The target was a family 2 glycosyl transferase from Paenibacillus.

Target sequence: MNHIDRVRRSVPEGTLIRGIHPAIYLYERGKKRPVTDTETFHSYRLNAEGIVVLEESVLEEMETGTPVNIYGDFRTNSPATLLVKSSGSEIYLWTDGLLHPIASGEIYDRLRFHYSSVVTLPDELIAFLPEGDPIHDATLLTHSLVNGRVYSAPNGLIYYGERNKLRKIEGPSVFSFYRWRVEEIVHLTREEFNHCRLGEPIL

Starting minibinder sequence: GDTPEERERKLEDVIRDGFTALTYRYFWAKENGLGPSSLTDEEQFQVLKKLFKSKNYEISDEEVRKILKEILKAVEEFVNQ

The predicted pose of the binder on its target:
């Protein structure tokens, strides 16, 4: 496997990426999805501090995916994972084409989410979108993960949750490169970690 | 401001997150045949300062260094068991 393929396969799902040009992409499902404008970036509460600069050759080899924008069909043009709410107080994780209610403030806090990242959607849109299973503490005991979170394990190592697998983060320089923050790490119990499957490492 | 309970929870979170960050650097260094830590004393202090800042937890540098010393003792005990 050459260097470009190795880097491309390593990039975590949900990473904001750019090269030497101003264009910003959301990396999802092996493709770079252009974030079409500043209004879209801010409306989806995307975080500029999380933008990762890749080598231009790596970025150029990535397939272009469906644009991220606020003008088209939400199901097609939103980020694949998003914290959302409507006029009520209930917060959902939009992922895998489903709205998953976050079952309590306790699990919300445990997952280290920030309210500044919650996107308010119209009531009629929330009512239209299909609902999935709630996210609760037992979710982490069922070989399911909340994907897109960074987890610490009792063995002292740190992992990224992706496609229901823990991807080992291979060192502090990799952790820094992807702009992850220690204060956002979800701490797994031994029982929870023992239920997890391992994926490919992040190098 | 924070209630006493919120302040205590924030402190517990910082101590746990600090322990996690410093332990991670130890085990990564060990896996790579390096010394017990790749961070200077000042870099370790900055790890904690950033964690307290992220929680909007007001604290003196002197108290941060006291807490850091306690965390490093816990890290050493953990990694030597």

All structures and binding effects described here were computed rather than measured, and may be mistaken.

The first candidate carried E31I, which was predicted to make the binder stick far less tightly than the starting design, the initial reference. On binder helix 1, E31 had formed a salt bridge with target K168, despite lying near the like-charged E170. Isoleucine cannot pair with lysine, which may explain why no reliable complex was obtained.

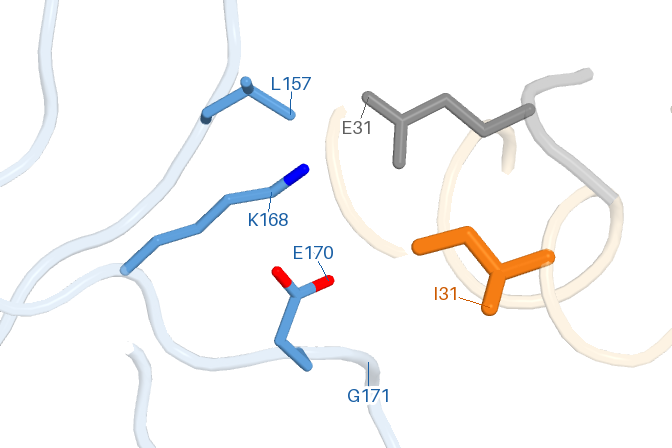
E31I laid onto the earlier design's pose near target K168 and E170, with the old side chain gray, the new one orange and target residues blue. The close-ups each come from a single predicted structure, whose polar contacts are dashed; some don't hold up in repeat predictions, and the text doesn't count them.

Y24R, also on helix 1, left the modelled hold on the target far looser. The tyrosine had rested against target L157, I158, G171 and P172 and hydrogen-bonded to the backbone of I169 and G171. The candidate could not be placed with confidence, suggesting that a flexible, charged side chain suited this largely nonpolar site poorly.

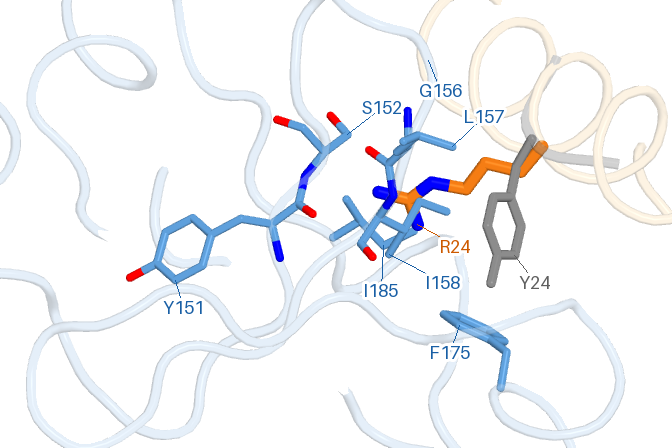
Y24R laid onto the earlier design's pose, beside target L157, I158 and F175.

The next mutation was S54M, on helix 2. It was predicted to hurt binding. Serine had lain against target E183, and a longer, nonpolar methionine may have been awkward beside that carboxylate, although the new pose was too uncertain to show this.

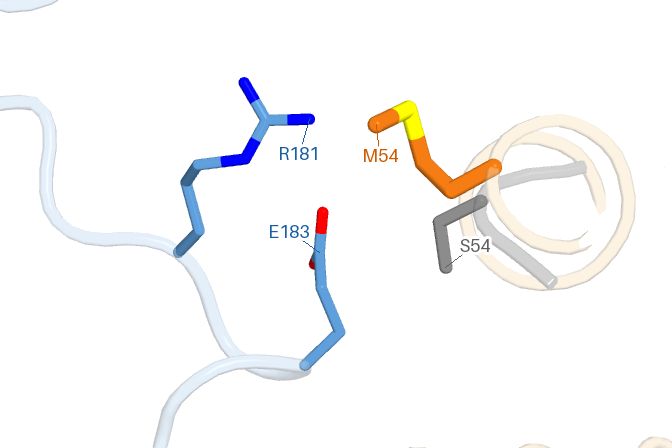
S54M with target R181 and E183.

With R16Q and R25D applied on helix 1 and F78R on helix 3, predicted binding was greatly enhanced. Q16 gave up the arginine's packing and hydrogen bond with target H187, but also removed a positive charge near target R112. D25 kept the contact with target P172, while R78 hydrogen-bonded to the backbone of target P154, which phenylalanine had only grazed. Elsewhere, binder W28 gained contact with target E170, binder D17 lost its hydrogen bond to H187, and binder K55 no longer lay near R112. Reduced repulsion and the new backbone bond were plausible causes, but no mutation could be credited alone. All three were carried forward in the new reference.

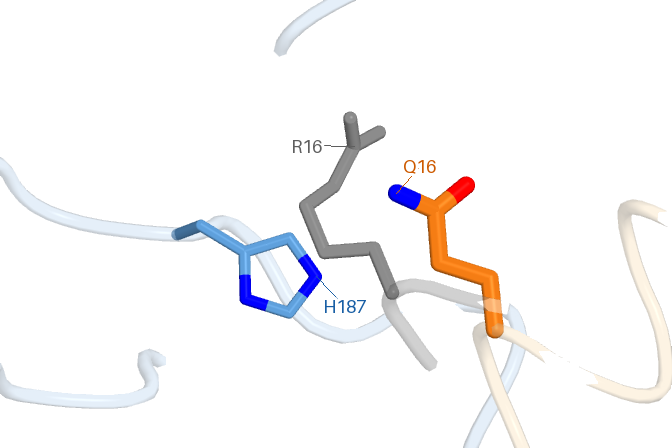
R16Q with target H187.

The Y24M candidate was compared with this reference, and its computed binding was far worse. The tyrosine, which now also touched target F175, had offered both a flat ring and backbone hydrogen bonds. Methionine has neither ring nor hydroxyl and yielded no dependable pose, so hydrophobicity alone appeared insufficient.

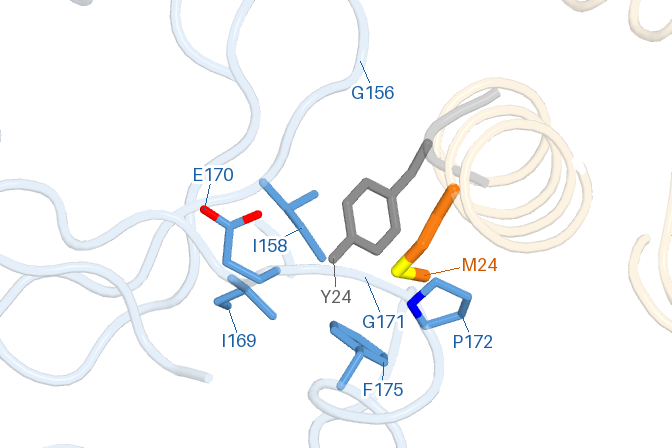
Y24M among target I158, I169, G171, P172 and F175.

Owing to Y24W, the modelled interaction was severely undermined. Tryptophan retained the tyrosine's packing partners and added target I169, but lost the hydrogen bonds to the backbone of I169 and G171. Binder D25 also left target P172, while binder Q16 and D17 gained contacts with target H187, and binder L51 with target E183. Since packing remained extensive, the lost backbone bonds were the likeliest explanation.

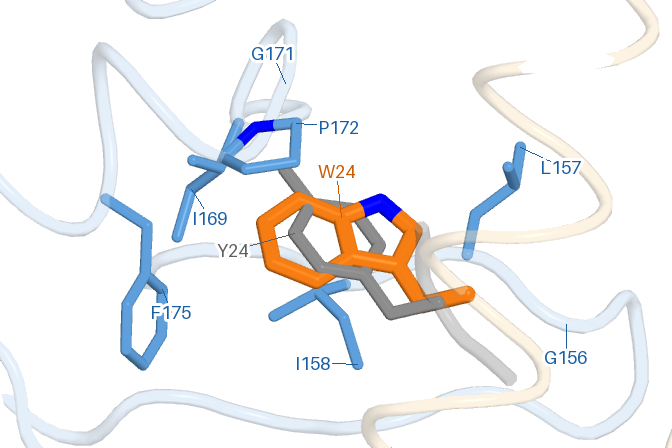
Y24W among target L157, I158, I169, G171 and P172.

Put simply, F27V on helix 1 was expected to make the binder stick more tightly. Phenylalanine had lain against target G156, whereas valine met L157, and binder L51 gained contact with target E183. A small branched side chain against a leucine probably gave a better hydrophobic fit than a bulky ring against a glycine. V27 was retained in the reference.

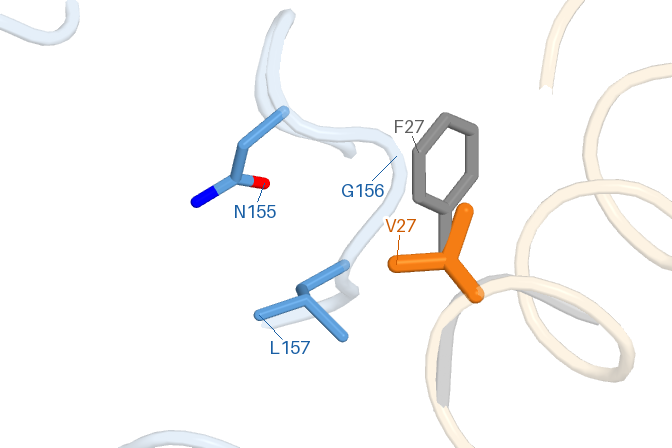
F27V beside target N155, G156 and L157.

W28L, at the adjacent position, left the predicted hold much looser than that of the reference. Tryptophan had spanned target L157, E170, G171 and P172 and donated a hydrogen bond to E170. Leucine reached only L157 and G171, and binder L51 lost touch with target E183. The site seemed to need the breadth of the indole ring, its hydrogen bond, or both.

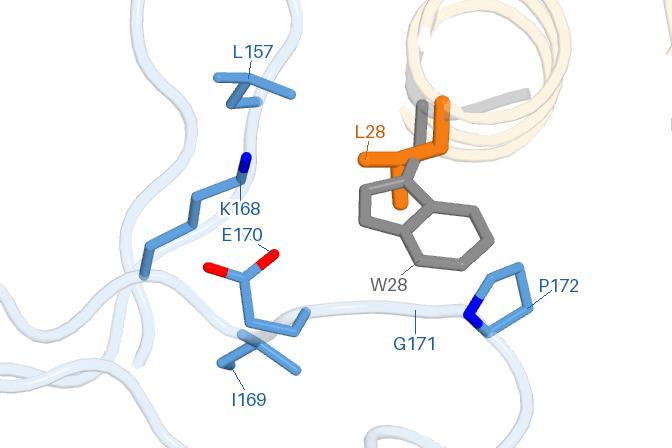
W28L with target L157, E170, G171 and P172.

Next came L39Y, in a binder loop. It made essentially no difference to computed binding. Tyrosine settled against target P172, which leucine had only brushed, while binder D17 and Y24 gained contacts with target E183 and F175, respectively. The contacts did not explain why this added packing brought no benefit, and L39 was kept.

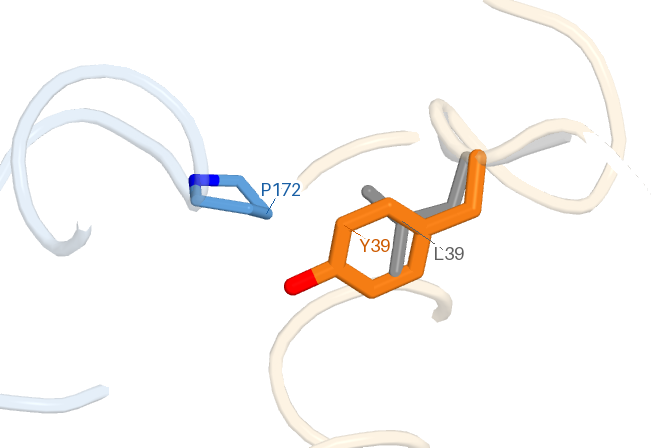
L39Y beside target P172.

With V27R, W28Q and S38T applied together, predicted binding was sharply reduced. In the reference, V27 had touched target L157, W28 had covered L157 and E170 to P172, and the loop residue S38 had scarcely reached P172. No trustworthy pose emerged for their replacements. Loss of the tryptophan was a reasonable suspect given W28L, but the three effects could not be separated.

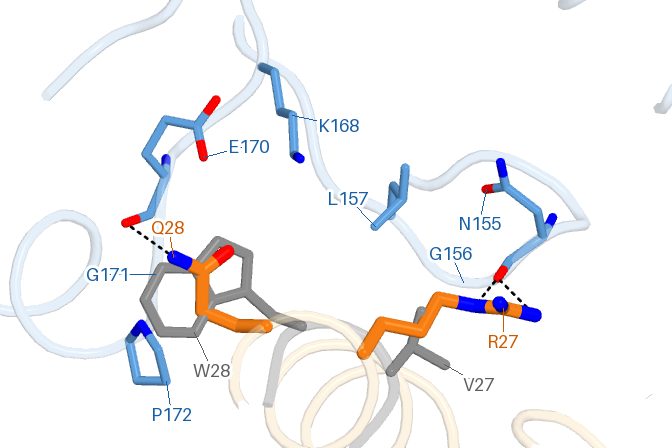
W28Q and V27R near target G156, L157, E170 and P172.

The A21F candidate, altered on helix 1, was assessed against the reference, and its modelled binding was judged better. Alanine had reached only target V182, whereas phenylalanine also met I158, P172 and F175. The ring appeared to fill a hydrophobic hollow that a methyl group had left largely empty. Binder S54 regained contact with target E183, although binder T20 lost contact with target I185. This candidate became the reference.

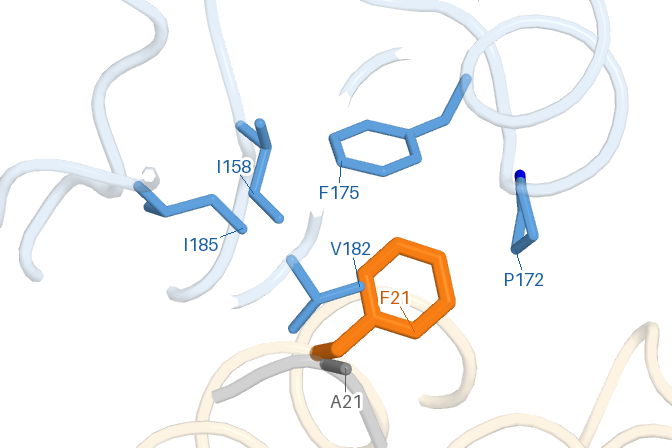
A21F among target I158, P172, F175 and V182.

Under the combination of Y24R, S38A and S54D, the predicted interaction was greatly weakened. The complex could not be modelled reliably, so only the former contacts offered clues. Y24R removed the tyrosine's packing and backbone bonds and had already been damaging alone. S54D may have added repulsion from target E183, while S38A altered only a marginal contact with target P172.

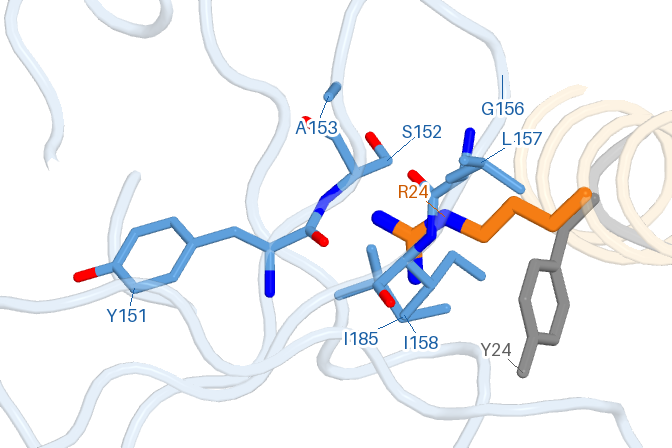
Y24R laid onto the earlier design's pose, near target S152, G156, L157 and I158.

In short, D25K was predicted to make the binder stick less tightly. Both side chains touched target P172, so the local contact did not explain the result. Elsewhere, binder F21 lost P172, binder W28 lost its hydrogen bond to target E170, and binder K55 again approached the like-charged target R112. Lysine may therefore have acted indirectly, by shifting how the binder sat.

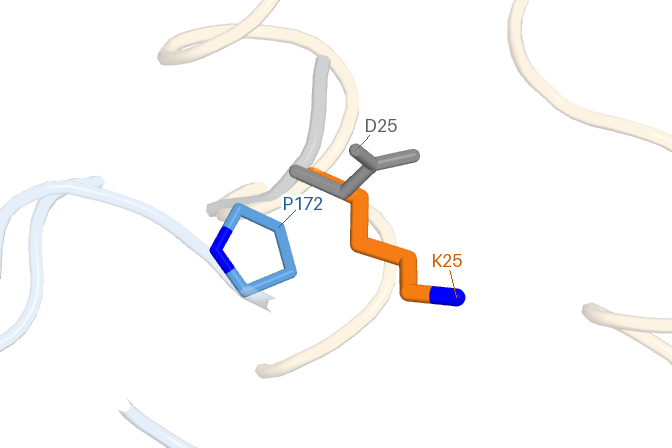
D25K beside target P172.

F21G, T23N and Y24W, all on helix 1, left the computed hold far looser. Glycine vacated the hydrophobic hollow, keeping only a faint contact with target V182, and may also have destabilized the helix. N23, like threonine, hardly reached target G156. W24 again packed broadly without the tyrosine's backbone bonds, and binder R78 lost its bond to target P154. The earlier single mutations at positions 21 and 24 suggested that both sites contributed.

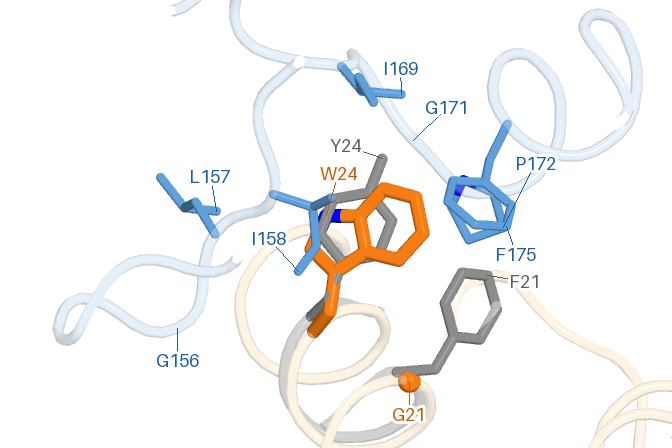
Y24W and F21G among target I158, I169, G171, P172 and F175.

Another candidate combined D17R, V27F and L51Y. Together they were predicted to hurt binding badly. On helix 1, R17 exchanged the aspartate's salt bridge with target R112 for one with E183 and also touched V182, while F27 shifted back from target L157 to G156. On helix 2, leucine had lain against V182 and E183, but Y51 only skimmed V182. Binder T20, F21 and Y24 also lost contact with target H187, I158 and L157, respectively. V27F reversed a favorable mutation, although the share of each change remained unknown.

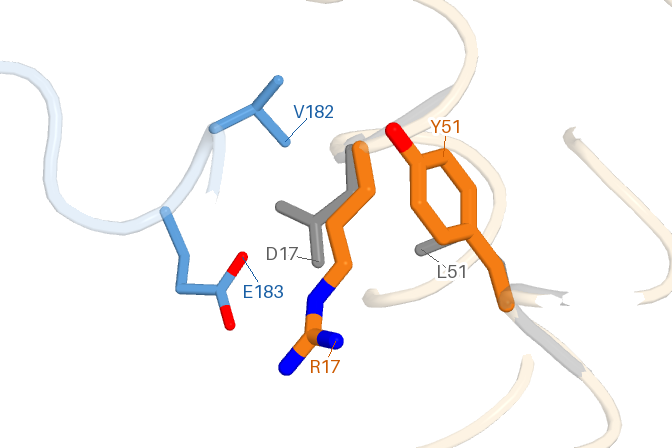
D17R and L51Y near target V182 and E183, with the old binder laid onto the new pose.

The best design overall was the A21F candidate, which also carried R16Q, R25D, F27V and F78R. Its interface was modelled with confidence, and its predicted binding was far better than that of the starting design.

Final sequence: GDTPEERERKLEDVIQDGFTFLTYDYVWAKENGLGPSSLTDEEQFQVLKKLFKSKNYEISDEEVRKILKEILKAVEERVNQ

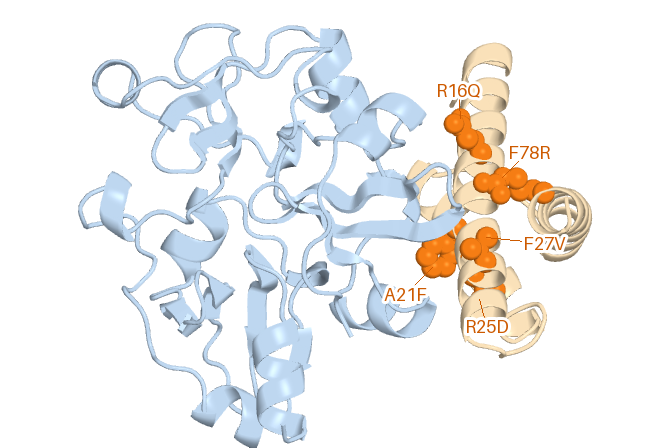
The final complex, with the target pale blue, the binder pale orange and the side chains that differ from the start as orange spheres.

The predictions favored a binder whose first helix covered the target's nonpolar surface around L157, I158, P172, F175 and V182. On that helix they preferred a large hydrophobic ring at position 21, a small branched side chain at 27, and tryptophan at 28, able to bond to target E170. Position 24 called for tyrosine, the only residue tried there that was seen to combine packing with hydrogen bonds to the target backbone.

Around this core, the favored design paired acidic D17 and E31 with target R112 and K168, and set L51 and a small polar S54 against the target's V182 and E183 region. A neutral Q16, an acidic D25 and an R78 bonded to the backbone of target P154 were favored as a group. The predictions argued against replacing binder Y24, shrinking W28, removing the charge of E31, or placing a bulky ring at 27, lysine at 25 or methionine at 54. Additional packing did not by itself improve predicted binding, and it appeared to be a poor exchange for a backbone hydrogen bond.